# Varying an antibody Fv against a Micrococcus LytR/CpsA/Psr domain

The target is a LytR/CpsA/Psr regulator C-terminal domain-containing protein from Micrococcus.

Target sequence: MRGTHVTVYNATRSQGLAASYAQRLTSAGYTSVDAKNWSGYGIQSSTVLYNGSANKAAAEAVGKELGFPVMQTPNLQVNGVAVVVTG

Starting Fv, numbered sequentially along each chain: VH: QVQLQQSGPELVRPGVSVKISCKGSGYTFTKDTMHWVKQSHAESLEWIGVIEPALNMANYNQKFKDKATMTVDISSSTAYLELARLTSEDSAIYYCARETDDYWAFDYWGQGTLVTVSS VL: DIVMTQTPKFLLVSAGDKVTITCKASQSVGKNLTWYQQKPGQSPKLLIYYTSKRYAGVPDRFTGSGYGTDFTFTISTVQAEDLAVYFCQQTRQDPYTFGGGTKVEIK

Here is the predicted structure of the unmutated complex.
């Protein structure tokens, strides 16, 4: 479970938001978590993204931990789970 | 060391398209966001847009949405900027630039690609 | 778009002088304000980010301050190697926008 790579994207301009969510995941036992900024559009509320059935359970676990809905997208081009935070 | 290496200068006639490359090395390409910036003269920098390689998603400055197309090839760690239907107004230096982790600043820039549109 | 008004456009100074450049935003950008240096024939180089944070390797003579709409960049004791164009950039709101630049020349 907690070996899945998770990238948290800050879709706001508030400094440190993605890092705080990354810390929550690390505290919950996720061993591979990154945080970075996101300047793109298409996501209007905080969401967990995954691509492919192999990542679905991990994405749902992350979504439950953070309280975010989960969405499958073919746009995710790396293994693991992406979290976009809007607030 | 992080390096962004851009393709060489382009001298083209009006009406054609050009595709500029930017190869990232010294970091994990999918972990950072790539931006493109136009410099039409020494005191004019314009943000073209951003592409997120891991999500294959781009966001454009509205001014450039009908001019520019940004793409990535994550297998080669390369970002591309395509400029369509070139005019003399498109003559400029084009830079790729990597955004910093949490402060929205561009910490590494490519060397620039000069595009000259001549009649 | 947020308009960044940068003044002055040009400075001719002597080595050792203090240089002050201001950047005004047409609406608040909070602390999301960055300063770049572009020496002749080179790409822009990051100096100051998040209003006042100095990027790694940037000398202490370069400082930034401000909040909201009013920002100041200072070179405390200008050196000959500081000959460049300096740009502010806001990143609070898309599209990111740059100031018009300040050319600093050393006499």
């Amino acid at each position: 479970m907690r070996g899945t790579h998770v990238t948290v994207y800050n879709a706001t301009r508030s400094q440190g938001l993605a890092a705080s969510y990354a810390q929550r995941l690390t505290s919950a036992g996720y061993t591979s978590v990154d945080a970075k900024n996101w300047s793109g559009y298409g996501i209007q509320s905080s969401t967990v993204l995954y691509n492919g059935s192999a990542n679905k359970a991990a994405a749902e676990a992350v979504g439950k931990e953070l309280g975010f809905p989960v969405m499958q997208t073919p746009n995710l081009q790396v293994n693991g789970v992406a979290v976009v935070v809007t607030g | 060391q992080v390096q962004l290496q851009q393709s060489g200068p382009e001298l083209v006639r009006p009406g054609v398209s050009v595709k500029i490359s930017c190869k990232g090395s010294g970091y994990t390409f999918t972990k950072d966001t790539m931006h493109w910036v136009k410099q039409s003269h020494a005191e004019s920098l314009e943000w073209i847009g951003v592409i997120e390689p891991a999500l294959n998603m781009a966001n454009y400055n509205q001014k450039f949405k009908d001019k520019a197309t940004m793409t990535v090839d994550i297998s080669s760690s390369t970002a591309y900027l395509e400029l369509a239907r070139l005019t003399s107004e498109d003559s400029a230096i084009y830079y790729c630039a990597r955004e910093t982790d949490d402060y929205w600043a561009f910490d590494y820039w490519g060397q620039g690609t000069l595009v000259t549109v001549s009649s | 778009d947020i308009v960044m008004t940068q003044t002055p456009k040009f400075l001719l100074v002597s080595a050792g002088d203090k240089v002050t450049i201001t950047c005004k935003a047409s609406q608040s950008v909070g602390k999301n304000l960055t300063w770049y240096q572009q020496k002749p024939g080179q790409s822009p180089k990051l100096l100051i980010y998040y209003t006042s944070k100095r990027y790694a390797g940037v000398p202490d003579r370069f400082t930034g301050s401000g909040y909201g709409t009013d920002f100041t960049f200072t070179i405390s004791t200008v050196q000959a190697e500081d000959l460049a164009v300096y740009f502010c950039q806001q990143t609070r709101q898309d599209p990111y926008t740059f100031g018009g630049g300040t050319k600093v020349e050393i006499k």

Every structure and effect described here comes from computational prediction, not from measurement.

## 1. Heavy-chain V50I

Given V50I in CDR-H2, the binder will likely bind the target no differently. Valine rests against target S39, and isoleucine does the same. The extra carbon finds no new partner, and the starting design remains the incumbent.

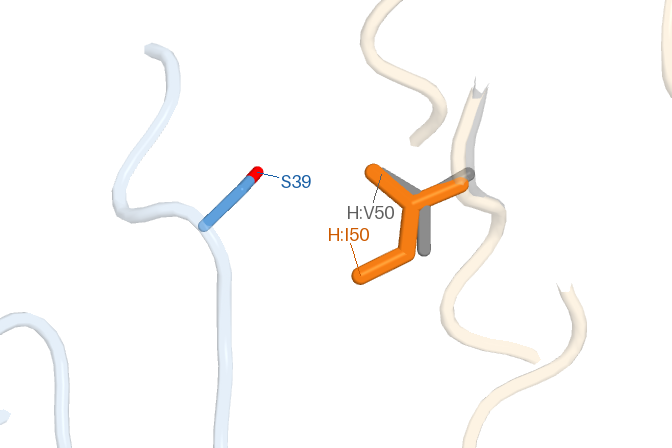
Heavy-chain V50I beside target S39, with the old side chain in gray, the new one in orange and the target in blue. These views use one predicted model apiece and draw its polar contacts as dashes; the text counts only contacts that most of the models share.

## 2. Heavy-chain N59D

For this binder, N59D in CDR-H2 is predicted to hinder binding. The asparagine hydrogen-bonds to the backbone of target S39 and leans on Y41, while the aspartate variant cannot be placed reliably. Aspartate lacks the amide's hydrogen-bond donor, which may matter, but the cause is uncertain. N59 stays.

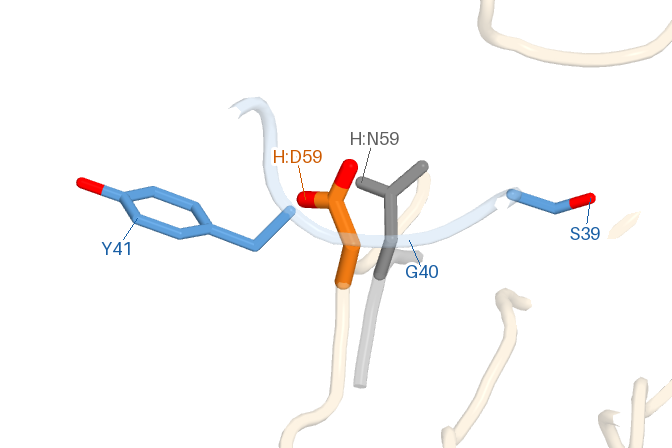
Heavy-chain N59D with target S39, G40 and Y41.

## 3. Light-chain R92G

The predicted grip of the R92G variant neither tightens nor loosens. This CDR-L3 arginine uses its backbone to hydrogen-bond with target R13, which glycine only grazes. The bond from light-chain Y96 to target S39 also goes. Neither seems essential here, but the incumbent is unchanged.

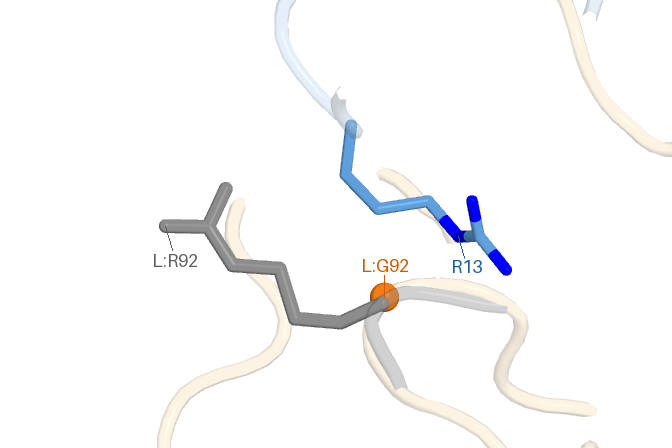
Light-chain R92G with target R13.

## 4. Heavy-chain L55F

In terms of predicted binding, L55F in CDR-H2 is an improvement over the incumbent. Leucine lies against target Y9, W38 and L76. Phenylalanine keeps those partners and also reaches L49, N75 and A82.

The broad ring probably fills this largely hydrophobic pocket more completely. That appears to outweigh the packing lost between heavy-chain E52 and target Y9 and W38, and between heavy-chain N56 and target Q77. L55F is carried forward.

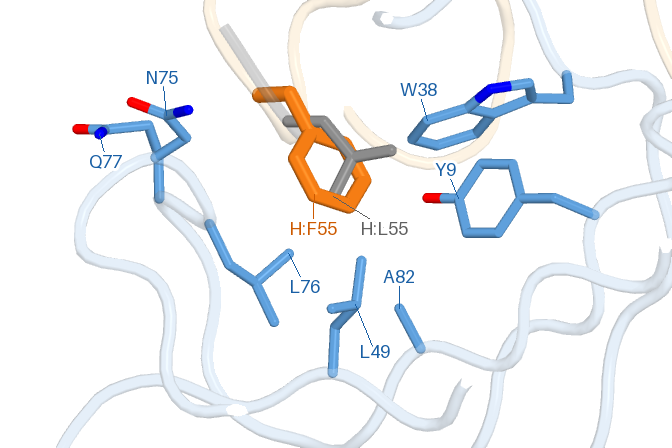
Heavy-chain L55F among target Y9, W38, L49, N75, L76, Q77 and A82.

## 5. Heavy-chain T33N

With T33N in CDR-H1, the binder will likely hold the target about as well as before. Threonine hydrogen-bonds to target K36, and asparagine adds bonds to S39 and the N37 backbone. Heavy-chain T30 and E52 gain contacts too, but heavy-chain N59 loses its bond to the target S39 backbone. Exposed polar groups already bond with water, so extra hydrogen bonds need not bring a gain. T33 stays.

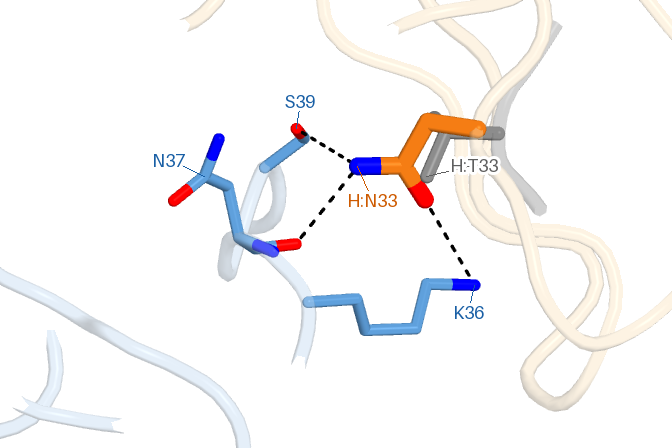
Heavy-chain T33N with target K36, N37 and S39.

## 6. Heavy-chain F55Y

F55Y is expected to hinder binding severely. Phenylalanine sits in the pocket around target Y9, W38 and L76, whereas the tyrosine variant yields no trustworthy placement. The added hydroxyl may be too bulky or too polar for the site, though no reliable structure confirms this. F55 stays.

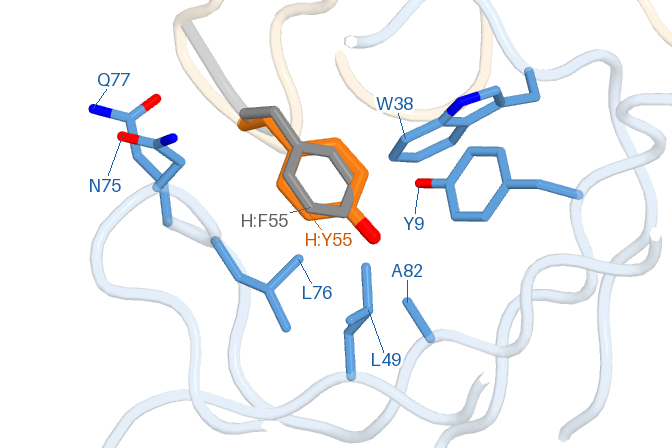
Heavy-chain F55Y with target Y9, W38, L49, N75, L76, Q77 and A82.

## 7. Heavy-chain D102E

The modelled grip of the D102E variant tightens greatly. In CDR-H3, aspartate touches target Q15 and hydrogen-bonds to the G16 backbone. Glutamate bonds to the backbone of G16, L17, A18 and A19, as well as to N10, and its own backbone bonds to Q15. It also nestles against K36 and N37.

Target L17 to A19 form the start of a helix, where free backbone NH groups suit a negative charge. The extra methylene probably lets the carboxylate reach in and cap that helix. D102E joins the incumbent.

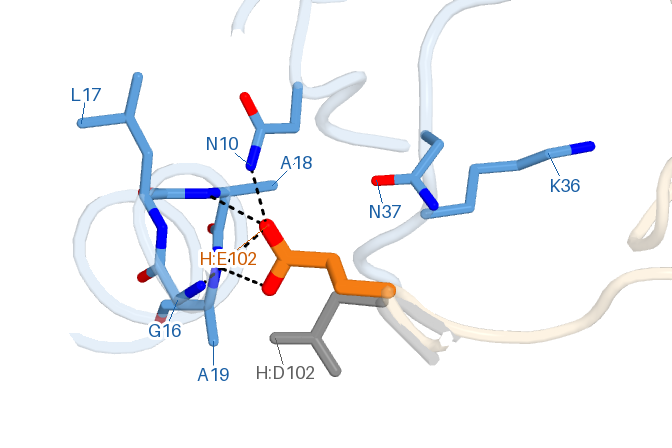
Heavy-chain D102E with target N10, G16, L17, A18, A19, K36 and N37.

## 8. Heavy-chain E52D

For computed binding, E52D in CDR-H2 is neither a gain nor a loss. Both acids form a salt bridge with target K36, suggesting that either length will do. Nearby, heavy-chain N56 regains target Q77, while heavy-chain T33 and M57 lose touch with target K36 and Y41, respectively. E52 is retained.

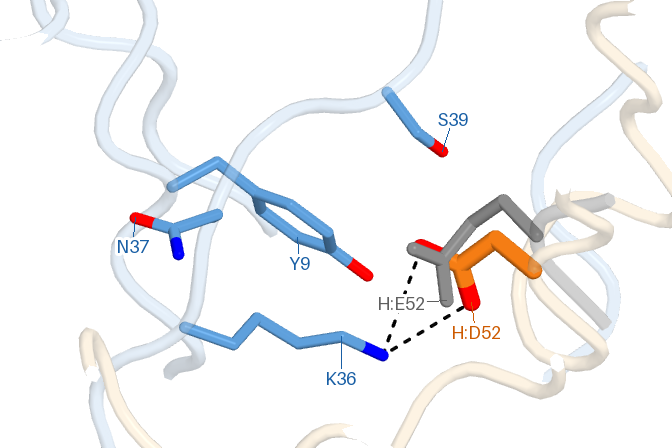
Heavy-chain E52D with target Y9, K36, N37 and S39.

## 9. Heavy-chain D101N

If the binder is given D101N in CDR-H3, it will likely bind no differently. Either residue makes a backbone-to-backbone hydrogen bond with target N37, which needs no side-chain charge. Heavy-chain D32 gains a backbone bond to target K36, and heavy-chain A54 slips off target V78. The incumbent keeps D101.

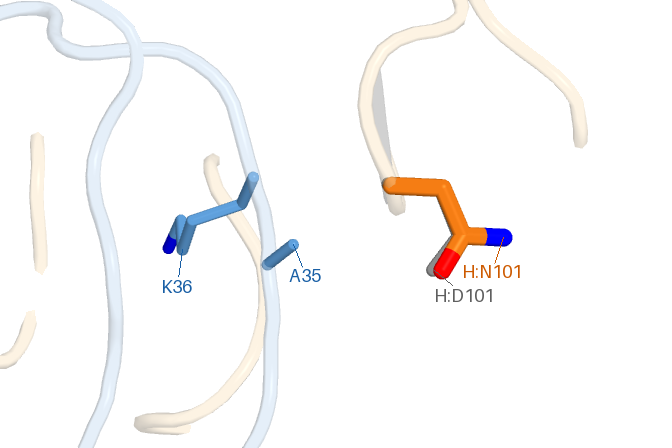
Heavy-chain D101N with target A35 and K36.

## 10. Heavy-chain A58W

For this binder, A58W in CDR-H2 is predicted to hinder binding greatly. Alanine only brushes target Y41, and tryptophan does no more, while heavy-chain M57 loses contact with target G40. The large ring may disturb the loop, but the contacts do not explain so large a drop. It is not adopted.

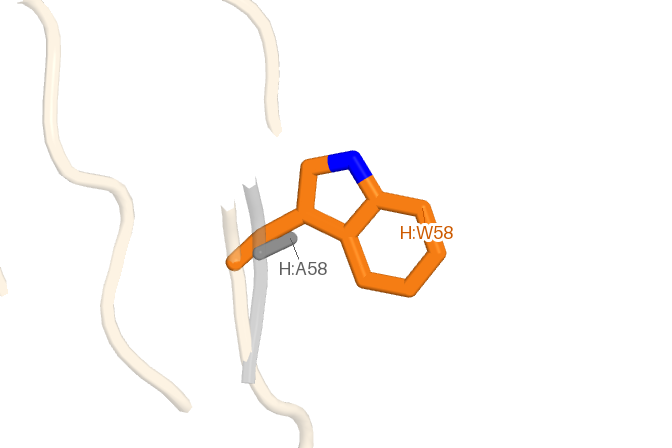
Heavy-chain A58W, with no target residue close enough to draw.

## 11. Heavy-chain A58L

The grip of the A58L variant is expected to loosen. Alanine's faint touch on target Y41 gives way to no consistent target contact. Since both larger residues fare worse, the loop may need a small side chain here to hold its shape. A58 stays.

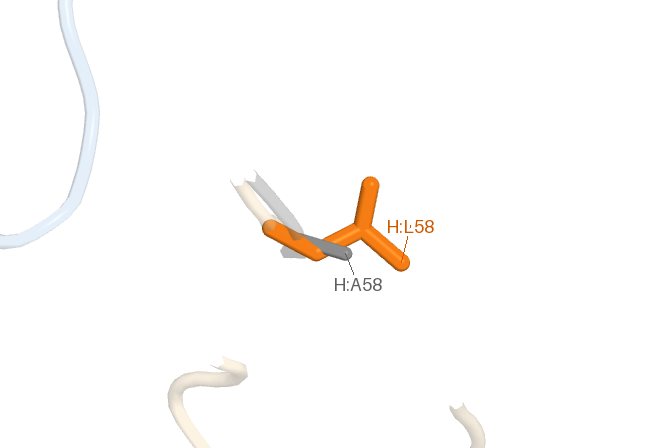
Heavy-chain A58L, with no target residue near enough to show.

## 12. Heavy-chain A54Q

In terms of predicted binding, A54Q in CDR-H2 is a step up from the incumbent. Glutamine preserves alanine's backbone bond with target Q77 and its packing against V78, and adds hydrogen bonds to T7 and Y9. Its long arm and amide tip seem well matched to these hydroxyl-bearing strand residues.

The surroundings shift as well. Heavy-chain E52 gains a bond to target Y9, and the backbones of heavy-chain T30 and D32 bond to target K36. Heavy-chain T33 lets go of target K36, and framework I74 in the same chain leaves target Q77. A54Q is carried forward.

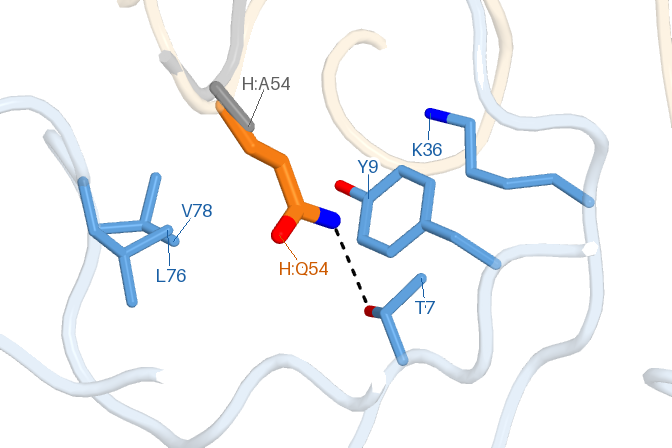
Heavy-chain A54Q with target T7, Y9, K36, L76 and V78.

## 13. Heavy-chain D101N

Given D101N on the incumbent that now carries Q54, the binder will likely bind far worse. Aspartate here only skims target A35, K36 and N37, and asparagine skims just A35. Light-chain K53 loses target Q15, and light-chain R92 loses its backbone bond to target R13.

The same substitution was neutral in variant 9, so its effect evidently depends on the background. The charge may now help position CDR-H3, but such faint contacts leave the reason open. D101 stays.

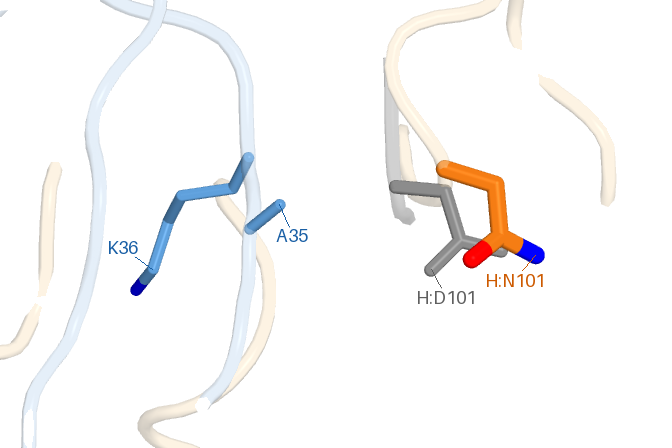
Heavy-chain D101N beside target A35 and K36.

## 14. Heavy-chain F55L

F55L, a return to the starting residue, is predicted to hinder binding sharply. Of the pocket that phenylalanine fills, leucine touches only target Y9. Heavy-chain E52, P53 and N56 pick up contacts, while heavy-chain K31, D32 and M57 shed some. Even with Q54 and E102 present, the design seems to rely on the ring, and F55 stays.

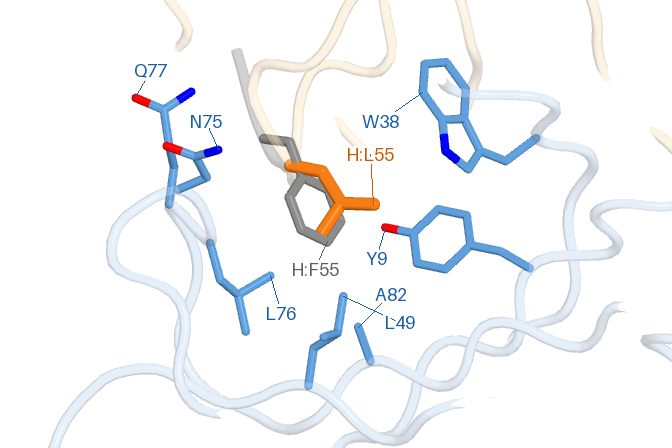
Heavy-chain F55L among target Y9, W38, L49, N75, L76, Q77 and A82.

## 15. Light-chain N32L

The computed grip of the N32L variant is essentially unchanged. In CDR-L1, asparagine's hydrogen bond to the target R13 backbone is replaced by leucine lying against R13, and light-chain K53 loses target Q15. Nonpolar contact may offset the lost bond. The incumbent keeps N32.

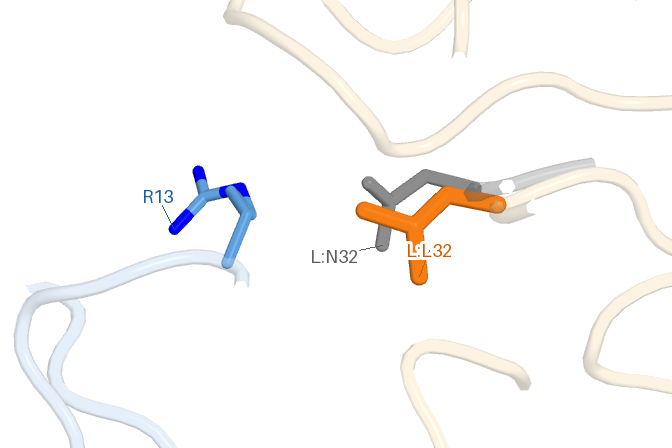
Light-chain N32L with target R13.

## 16. Heavy-chain T30Q

For predicted binding, T30Q in CDR-H1 is neither a gain nor a loss. Threonine's backbone bonds to target K36, whereas glutamine has only glancing contact with K36 and V78. Heavy-chain D32 also loses its bond to target K36, but heavy-chain T33 regains one, so this lysine seems able to swap partners. T30 stays.

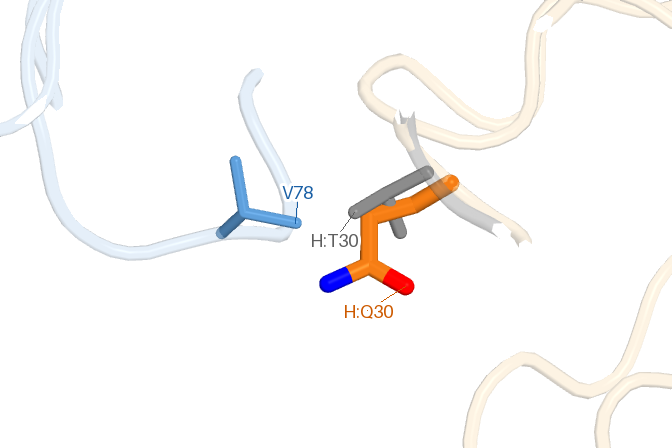
Heavy-chain T30Q with target V78.

## 17. Heavy-chain F55Q

If the binder is given F55Q, it will likely bind the target far worse. Glutamine gives up phenylalanine's pocket packing, instead hydrogen-bonding to target Y9 and the V78 backbone and resting against V78. Heavy-chain Q54 loses its bond to target Y9, and heavy-chain K31 and D32 lose theirs to target K36. Polar contacts apparently cannot replace a buried ring, and F55 stays.

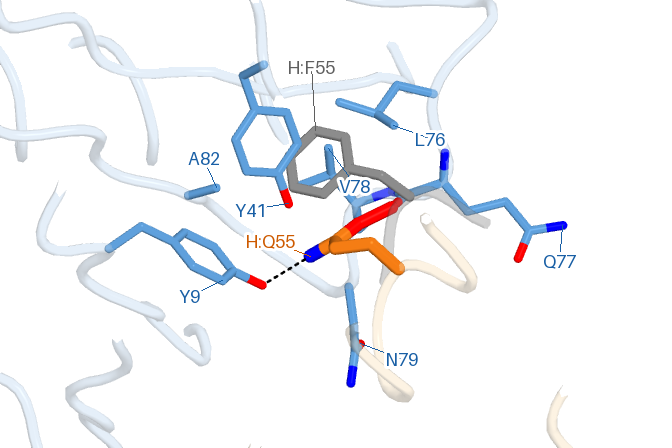
Heavy-chain F55Q with target Y9, Y41, L76, Q77, V78, N79 and A82.

## What this target wants

The best design carries heavy-chain A54Q+L55F+D102E. Its interface is modelled with confidence, and it is predicted to bind far better than the starting Fv.

Final sequence: VH: QVQLQQSGPELVRPGVSVKISCKGSGYTFTKDTMHWVKQSHAESLEWIGVIEPQFNMANYNQKFKDKATMTVDISSSTAYLELARLTSEDSAIYYCARETDEYWAFDYWGQGTLVTVSS VL: DIVMTQTPKFLLVSAGDKVTITCKASQSVGKNLTWYQQKPGQSPKLLIYYTSKRYAGVPDRFTGSGYGTDFTFTISTVQAEDLAVYFCQQTRQDPYTFGGGTKVEIK

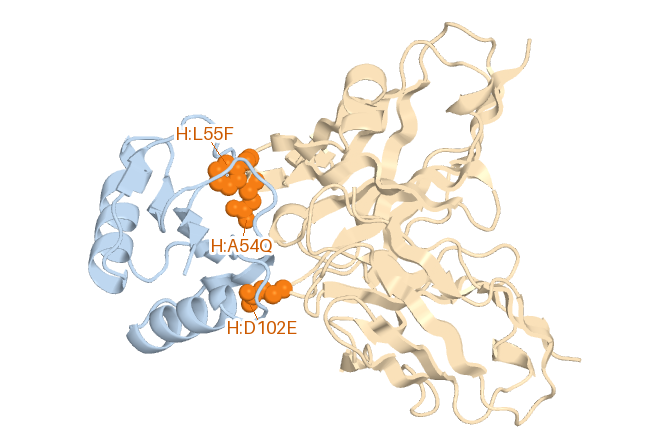
The final complex, with the target in pale blue, the binder in pale orange and the side chains that differ from the start as orange spheres.

The predictions favor an interface built around heavy-chain positions 54, 55 and 102. Position 55 wants phenylalanine in the pocket lined by target Y9, W38, L49, L76 and A82; leucine, tyrosine and glutamine all fall well short. Position 102 wants glutamate, long enough to reach the backbone at target G16 to A19. Position 54 does better with a glutamine that bonds to target T7 and Y9.

Around these, either acid serves at heavy-chain 52 opposite target K36. The substitutions tried at heavy-chain 30, 33 and 50, and at light-chain 32 and 92 near target R13, make little predicted difference. The predictions argue against bulk at heavy-chain 58, aspartate at heavy-chain 59, and asparagine at heavy-chain 101 once Q54 is in place.